# Editing a minibinder against a response regulator receiver domain

The surface this binder covers runs across a helix, a neighboring strand and the loops around them. Valines and alanines make its middle greasy, while exposed backbone and charged side chains line its edges. It belongs to a response regulator receiver domain from Terriglobia.

Target sequence: MAKLLLAEDDEFSRDMLVRRLERSGYETLAAPDGREAWRLARLHRPDLILMDLDMPVMDGRTAIRKLKSDPLTSPIPIIVLTAHTSVEDVAGAVGAGCQAYEAKPIVFRRLLERIEGLLQAVRPE

Starting minibinder, 91 residues: SEEEDAEAAAMTPPELRAEIAELEGKLEEIAEPLQPVLDAIFATHRAGNSPRHQKILEKLLDDLEILANAFSKVHTRIRRLRKALKKAEQQ

The two are predicted to dock like this:
Amino acid sequence: MAKLLLAEDDEFSRDMLVRRLERSGYETLAAPDGREAWRLARLHRPDLILMDLDMPVMDGRTAIRKLKSDPLTSPIPIIVLTAHTSVEDVAGAVGAGCQAYEAKPIVFRRLLERIEGLLQAVRPE
Amino acid sequence: SEEEDAEAAAMTPPELRAEIAELEGKLEEIAEPLQPVLDAIFATHRAGNSPRHQKILEKLLDDLEILANAFSKVHTRIRRLRKALKKAEQQ
Repeated sequence: MAKLLLAEDDEFSRDMLVRRLERSGYETLAAPDGREAWRLARLHRPDLILMDLDMPVMDGRTAIRKLKSDPLTSPIPIIVLTAHTSVEDVAGAVGAGCQAYEAKPIVFRRLLERIEGLLQAVRPE
Repeated sequence: SEEEDAEAAAMTPPELRAEIAELEGKLEEIAEPLQPVLDAIFATHRAGNSPRHQKILEKLLDDLEILANAFSKVHTRIRRLRKALKKAEQQ
């Protein structure tokens, strides 16, 4: 069973998405901000991270940089989930080494396809 | 804007809900072409970093700018209408 980490500051959105991901067969950890996302990623070593950019305490941009600079967590694929689609944010995610960028509102079936594709690429066996 | 806020404040809850629903449809229409551009940007980056890949990326980022600006305007309008709806329903 693949383990996901979802970083999203809105409690209701976070809870709803966690429930949908779990119904799809994933174990899902949730973080309300980038600092907790970084901490949980190091501790639990999820197979994939879903990261919103706008979060309190530590935003997703900073969290991505920390995750991708740390050898322990840098191999973990990151999908950015956000309503912010500026060229600066997208280019920044590309440059930081994220794997995909999904614009909100989320089309859940498409998100699942993205997750499955990235998990297969990391787990070729 | 103050003009957009004033217009929203003059709308009834049914009017606000109808406009939000219409704009949500427009947001989905913009998101449909937006996501393939995002996907193409990441795929092109994974394929390489040659001058040809950089030229393709530059064109994709130009396309993204147009679509992202349109998306942001609709998204901002929806957010303002939802704020007005919340206020109107509290009265």

Every structure and outcome here is a computed prediction, untested by experiment.

The binder meets the target with its second and third helices. Helix 2 lays L38 and F42 against the target's helix and strand, around V90, V94 and Y101. Helix 3 passes over target V87 and the loop holding A83 and T85. Each variant is made from, and compared with, the best design so far, called the baseline.

## A68G

If the binder takes on A68G, its engagement with the target is predicted to improve. On helix 3, A68 rests against target T85, whereas glycine makes a backbone hydrogen bond to that residue. Removing the methyl group probably lets the helix approach the loop more closely. Binder L61 loses touch with target V87, and binder F71 with target P105, but the trade is favorable and A68G enters the baseline.

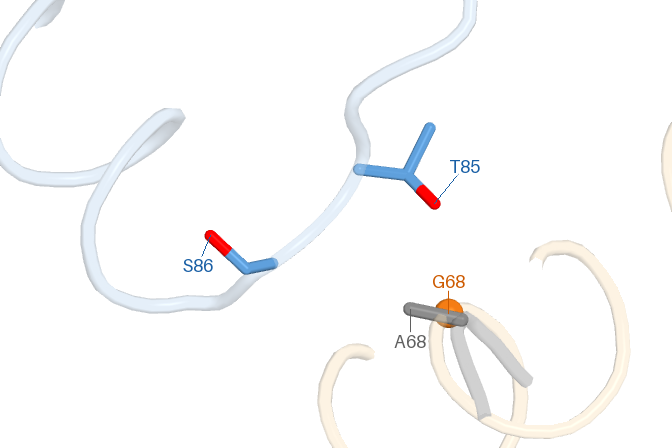
A68G beside target T85 and S86, with the old side chain in gray, the new residue in orange and the target's residues in blue. The close-ups each come from a single predicted structure, whose polar contacts are dashed; the discussion ignores those that don't recur across predictions.

## Q35K

With Q35K in place, predicted binding falls. From helix 2, Q35 hydrogen bonds to the backbone of target Y101 and A103 and lies against E102 and R110. Lysine only grazes this area. An amide can both donate and accept hydrogen bonds, which suits an exposed strand edge, while lysine can only donate. New links from binder D39 to target R110 and binder S72 to target T85 apparently fail to compensate, so Q35 stays.

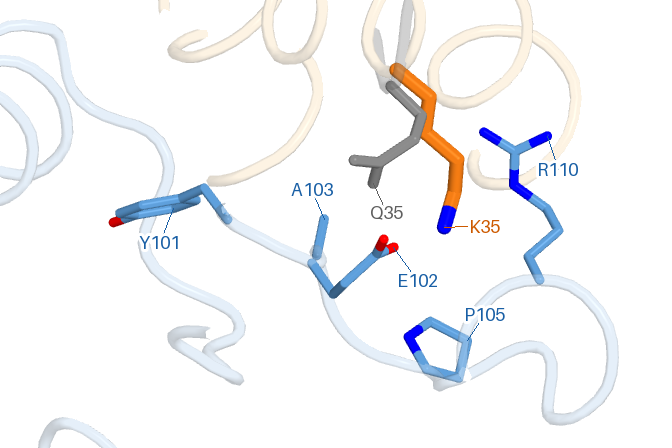
Q35K with target Y101, E102, A103, P105 and R110.

## L38N + E65D

In this variant, L38N + E65D is expected to make the binder far less sticky toward the target. In the baseline, L38 nestles against target V90 and Y101, and E65 touches target V87. The variant has no reliably predicted binding position, so its contacts cannot be read. A polar amide in the greasy center is a plausible cause, though the two edits cannot be separated here. Neither is kept.

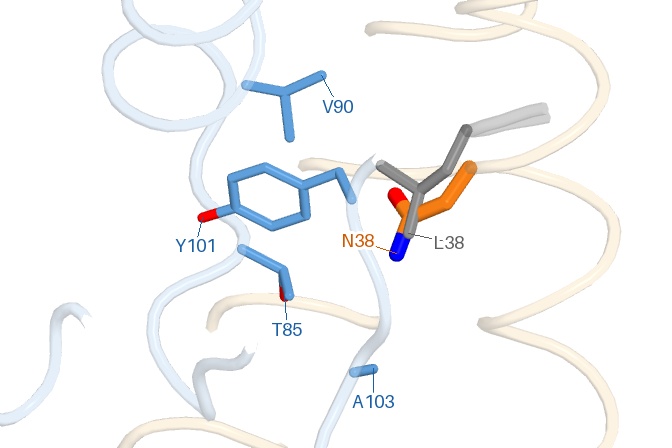
L38N with target T85, V90, Y101 and A103.

## F42I

If the binder adopts F42I, its hold on the target is predicted to weaken. The F42 ring sits between the target's helix and strand, touching A93, V94 and the stretch from C98 to Y101. Isoleucine no longer reaches A93 or C98, and neighboring binder I41 loses target V90. The shorter, branched side chain is still hydrophobic but seems to underfill the site. F42 remains.

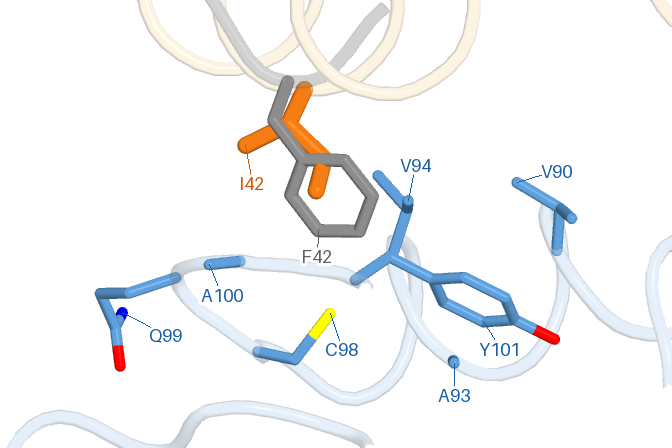
F42I among target A93, V94 and C98 through Y101.

## H75R

With H75R in place, computed binding stays about level. This helix 3 position leans on target A83 as either histidine or arginine. The longer, positively charged side chain finds no new partner, which may be why little changes. The baseline keeps H75.

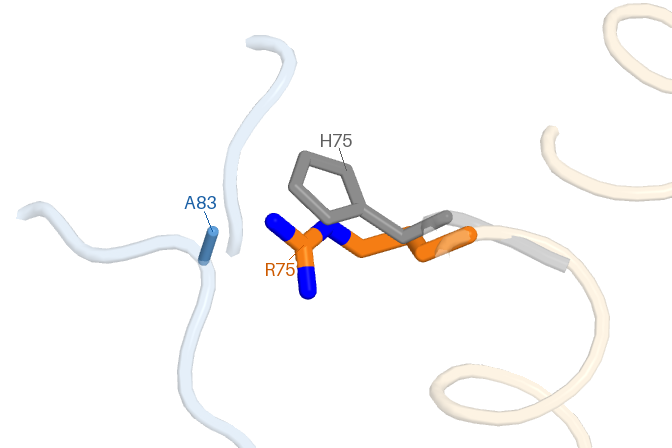
H75R next to target A83.

## F71H

Here, F71H renders the modelled binder stickier toward the target. In the baseline, F71 on helix 3 simply rests against target T85. Histidine touches A83 and hydrogen bonds to T85 and the backbone of K104. A compact ring bearing nitrogens appears to suit these loops, whose polar groups a phenyl ring cannot satisfy. F71H joins A68G in the baseline.

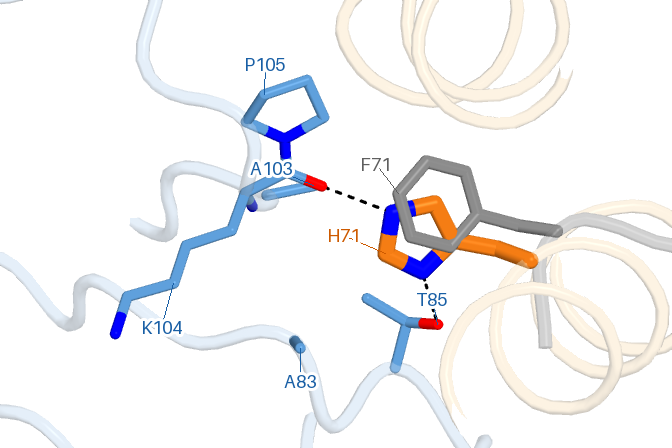
F71H with target A83, T85, A103, K104 and P105.

## F42Y

If the binder takes on F42Y, its engagement is expected to suffer. Tyrosine keeps the contacts with target V94, Q99, A100 and Y101 but loses A93 and C98, just as isoleucine does. Its hydroxyl needs room and a polar partner, and may keep the ring from settling as deeply as phenylalanine. The edit is dropped.

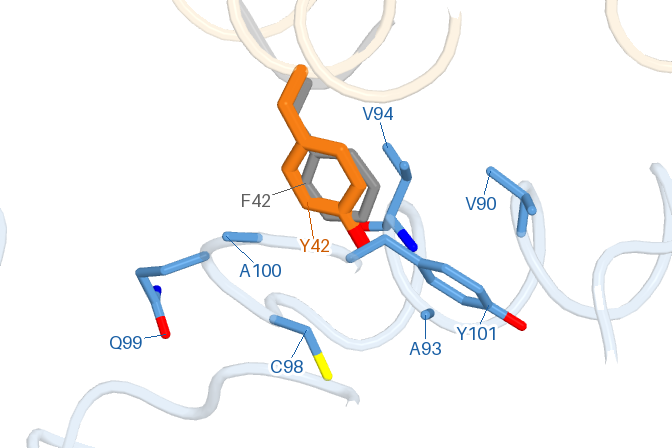
F42Y among target A93, V94 and C98 through Y101.

## H71R

With H71R in place, predicted binding drops. Arginine hydrogen bonds to the backbone of target A83 and K104 but gives up histidine's bond to T85. Binder G68 also loses its bond to T85, while binder L27 and H75 part from target P105 and A83, respectively. The longer side chain probably makes its own contacts at the expense of the surrounding fit. H71 stays.

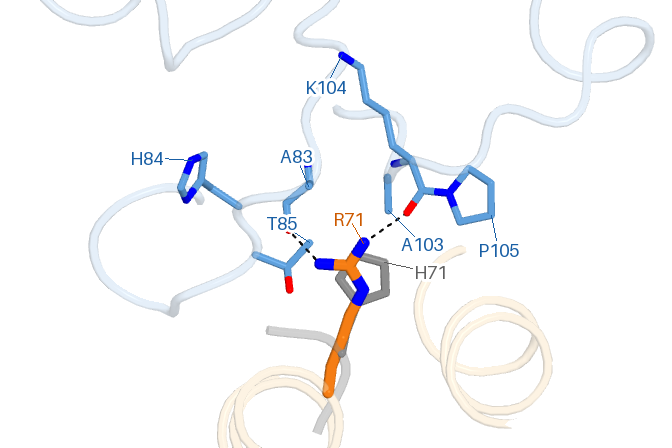
H71R with target A83 through T85 and A103 through P105.

## L27M + S72E

Together, L27M + S72E makes for a stickier binder in the prediction. On helix 3, S72 only brushes target A83 and T85. Glutamate lies against H84 and hydrogen bonds to it and to the backbone of T85 and S86, despite the like charge of target D89 nearby. On helix 2, M27 makes only glancing contact where L27 sits against target P105.

A carboxylate is a good partner for backbone NH groups in a loop, so S72E looks like the main contributor, but no variant isolates it. Both edits enter the baseline.

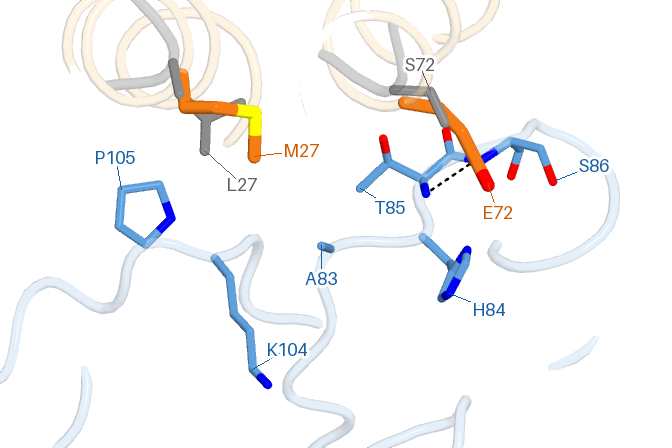
S72E and L27M with target A83 through S86, K104 and P105.

## R46K

If the binder adopts R46K, its predicted engagement is largely preserved. R46 on helix 2 hydrogen bonds to the backbone of target Q99, while lysine makes no lasting contact. That bond seems to add little, perhaps because water competes for it at the edge of the interface. The baseline retains R46.

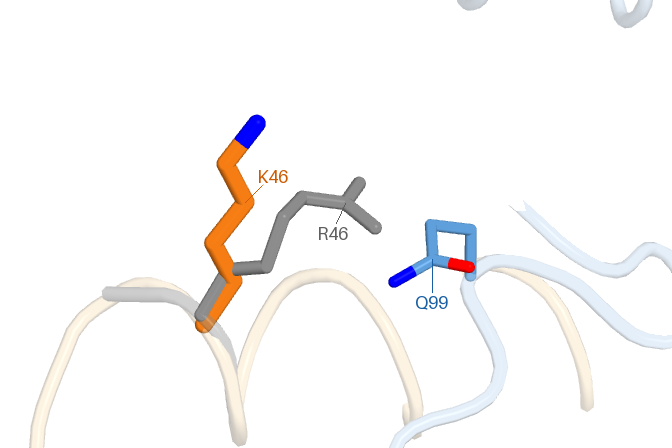
R46K next to target Q99.

## F42T + H45Y

With F42T + H45Y in place, computed binding falls. Of the broad patch that F42 covers, threonine reaches only target V94. Y45 keeps histidine's contact with V94 and adds target G95. Elsewhere, binder I41 loses target V90, and binder R79 loses a salt bridge that it makes to target D54 in the baseline. The missing phenyl ring is the likeliest cause, although the edits come as a pair. Both are discarded.

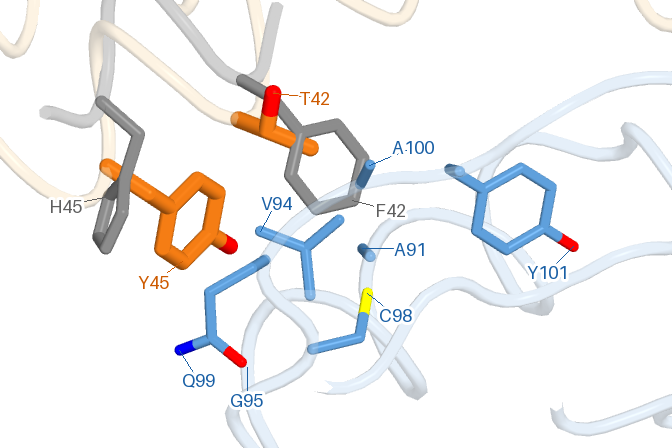
F42T and H45Y with target V94, G95 and C98 through Y101.

## H75L

In this variant, H75L is predicted to leave the binder less sticky. Leucine touches target A83 as histidine does, so its own contact does not explain the decline. Nearby, however, binder E72 loses its hydrogen bond and close fit with target H84. Since arginine is tolerated at position 75 in an earlier baseline, a polar side chain may suit this spot better. H75 is retained.

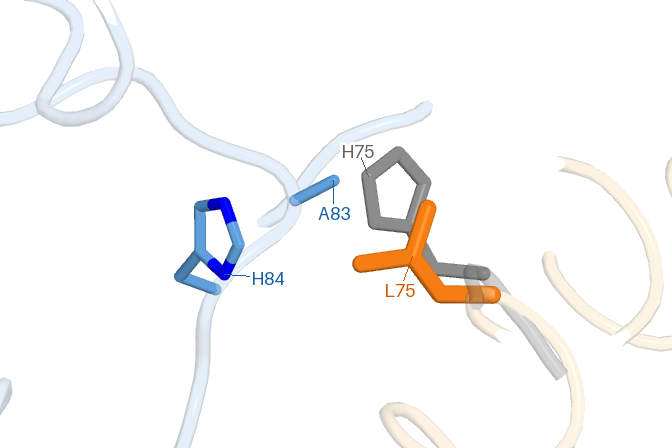
H75L beside target A83 and H84.

## E65M

If the binder takes on E65M, its hold on the target is expected to stay much the same. Glutamate and methionine both lie against target V87 from helix 3. The contact probably relies on the carbon stem they share, with the charge mattering little. The baseline keeps E65.

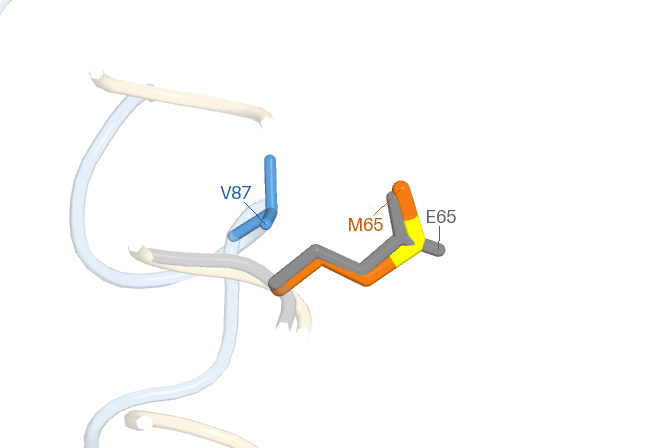
E65M next to target V87.

## F42W + E72N

With F42W + E72N in place, modelled binding declines. Tryptophan covers much of phenylalanine's patch, adds target V90 and hydrogen bonds to the backbone of C98 and Q99, although binder I41 loses V90. Meanwhile, the shorter N72 only skims the loop where glutamate bonds to target H84, T85 and S86. Losing those bonds may outweigh anything the larger ring offers, but tryptophan's effect alone is unknown. Neither edit carries forward.

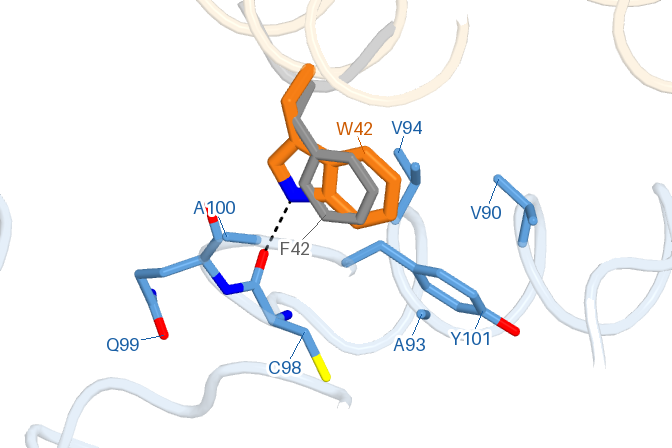
F42W among target V90, A93, V94 and C98 through Y101.

## R79K

Here, R79K leaves the binder about as sticky as before in the prediction. Lysine preserves the salt bridge from helix 3 to target D54, suggesting that either positive side chain can serve. Binder H71 fits less closely against target T85, at no evident cost. R79 stays.

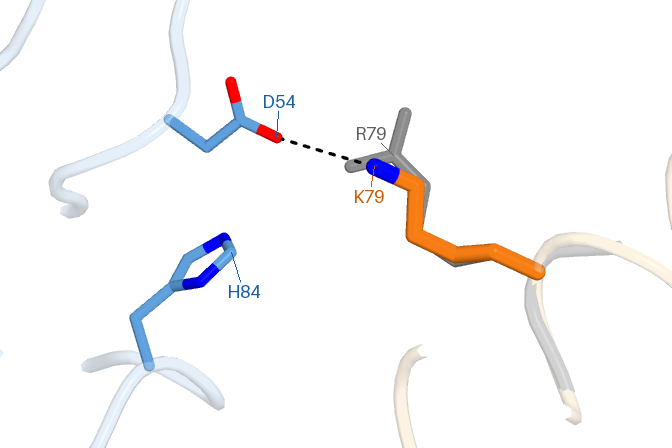
R79K with target D54 and H84.

## L38H

If the binder adopts L38H, its engagement is predicted to be severely impaired. Histidine still touches target V90 and Y101 and even adds a hydrogen bond to the Y101 backbone. Farther off, binder R79 loses its bridge to target D54, and binder E72 is no longer near target D89.

These contacts hardly explain so large a drop. The cost of burying a polar group in a greasy site could, and would also fit the variant containing L38N. L38 remains.

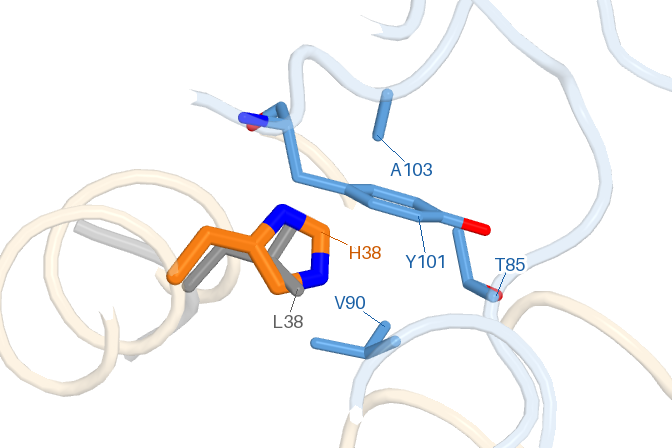
L38H with target T85, V90, Y101 and A103.

## L34I + H71M

With L34I + H71M in place, predicted binding falls steeply. On helix 2, I34 touches target T85 as leucine does. Methionine, however, has no stable contact to replace histidine's hydrogen bonds to target A83, T85 and K104. The binder shifts: G68 loses its bond to T85, E72 loses its bond to H84, and L61 replaces E65 against target V87. Losing the histidine anchor is a likely cause, though the branched isoleucine may contribute. Both edits are dropped.

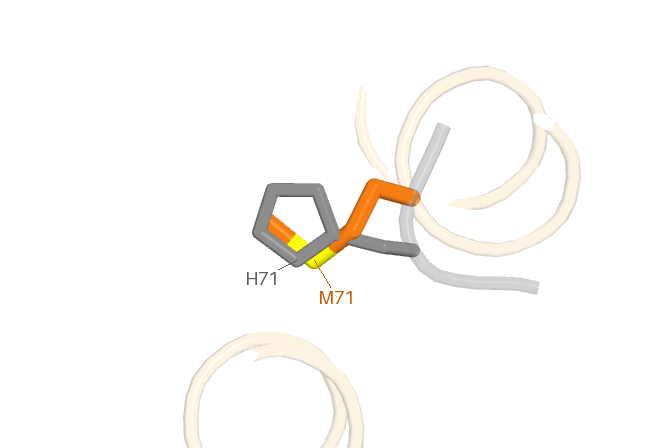
H71M, with the old binder laid onto the new pose and no target residue near enough to draw.

## Q35R

In this variant, Q35R makes little difference to the binder's computed stickiness. Arginine trades glutamine's bonds to target Y101 and A103 for a hydrogen bond to the P105 backbone. It lies against target R110 despite their like charges, and binder D39 gains a salt bridge to R110. That bridge also appears with Q35K, so keeping a bond to the target's backbone may be what sets arginine apart from lysine. Q35 is retained.

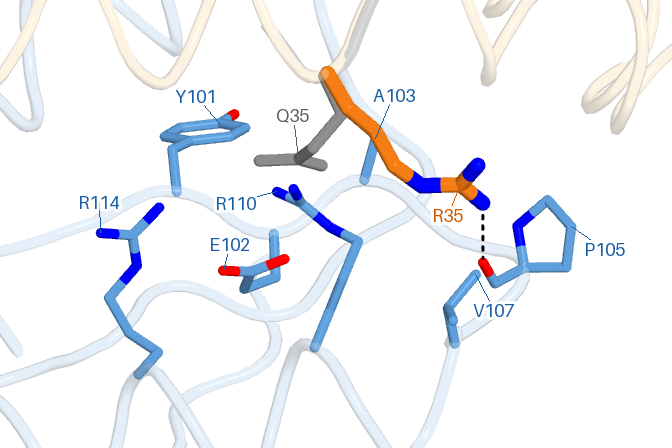
Q35R with target Y101, E102, A103, P105, R110 and R114.

## F42E

If the binder takes on F42E, its engagement is expected to weaken greatly. Glutamate forms a salt bridge with target R114 but keeps only A100 from the ring's patch. Binder I41, R46 and H71 also lose contacts, while L38 and D39 gain some. The new charge pairing seems a poor substitute for covering the hydrophobic site, and F42 stays.

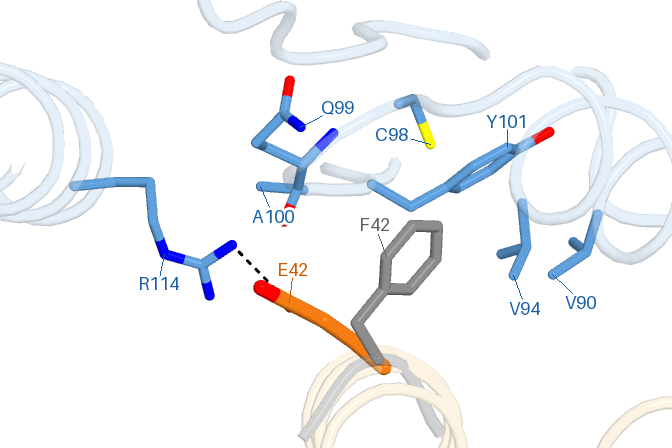
F42E with target V90, V94, C98 through Y101 and R114.

## The final design: L27M + A68G + F71H + S72E

The best design overall carries L27M + A68G + F71H + S72E. It is predicted to bind far better than the starting design, and its interface is modelled with confidence.

Final sequence: SEEEDAEAAAMTPPELRAEIAELEGKMEEIAEPLQPVLDAIFATHRAGNSPRHQKILEKLLDDLEILGNAHEKVHTRIRRLRKALKKAEQQ

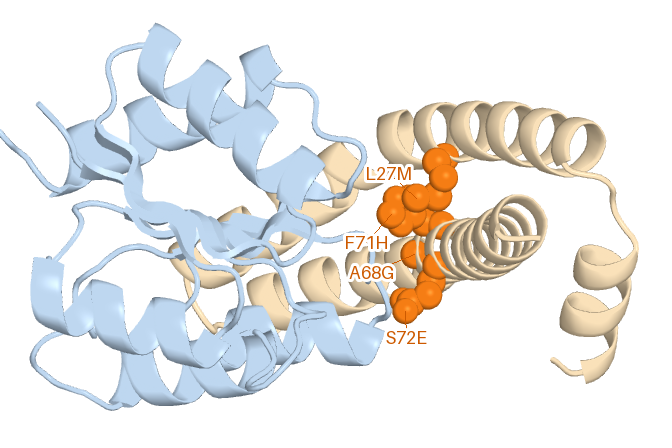
The final complex, with the target in pale blue, the binder in pale orange and the side chains that differ from the start as orange spheres.

## What this target wants from a binder

On binder helix 2, the predictions favor a well-fitted hydrophobic center: leucine at 38 against target V90 and Y101, and phenylalanine at 42 reaching A93 and C98. Beside them, position 35 does best with a side chain that hydrogen bonds to the target's backbone, as glutamine and arginine do.

On helix 3, they favor a close, polar fit to the target's loop from A83 to S86. That means glycine at 68, histidine at 71 and probably glutamate at 72, with histidine or arginine at 75. The edges look more forgiving, accepting lysine at 46 or 79 and methionine at 65.

The predictions argue against polar side chains at 38, against smaller, hydroxyl-bearing or charged replacements at 42, and against lysine at 35 or leucine at 75. Position 71 fares worse with phenylalanine or arginine, and probably methionine. At this target's greasy center, they favor keeping a snug nonpolar side chain even when a replacement offers a new hydrogen bond or salt bridge.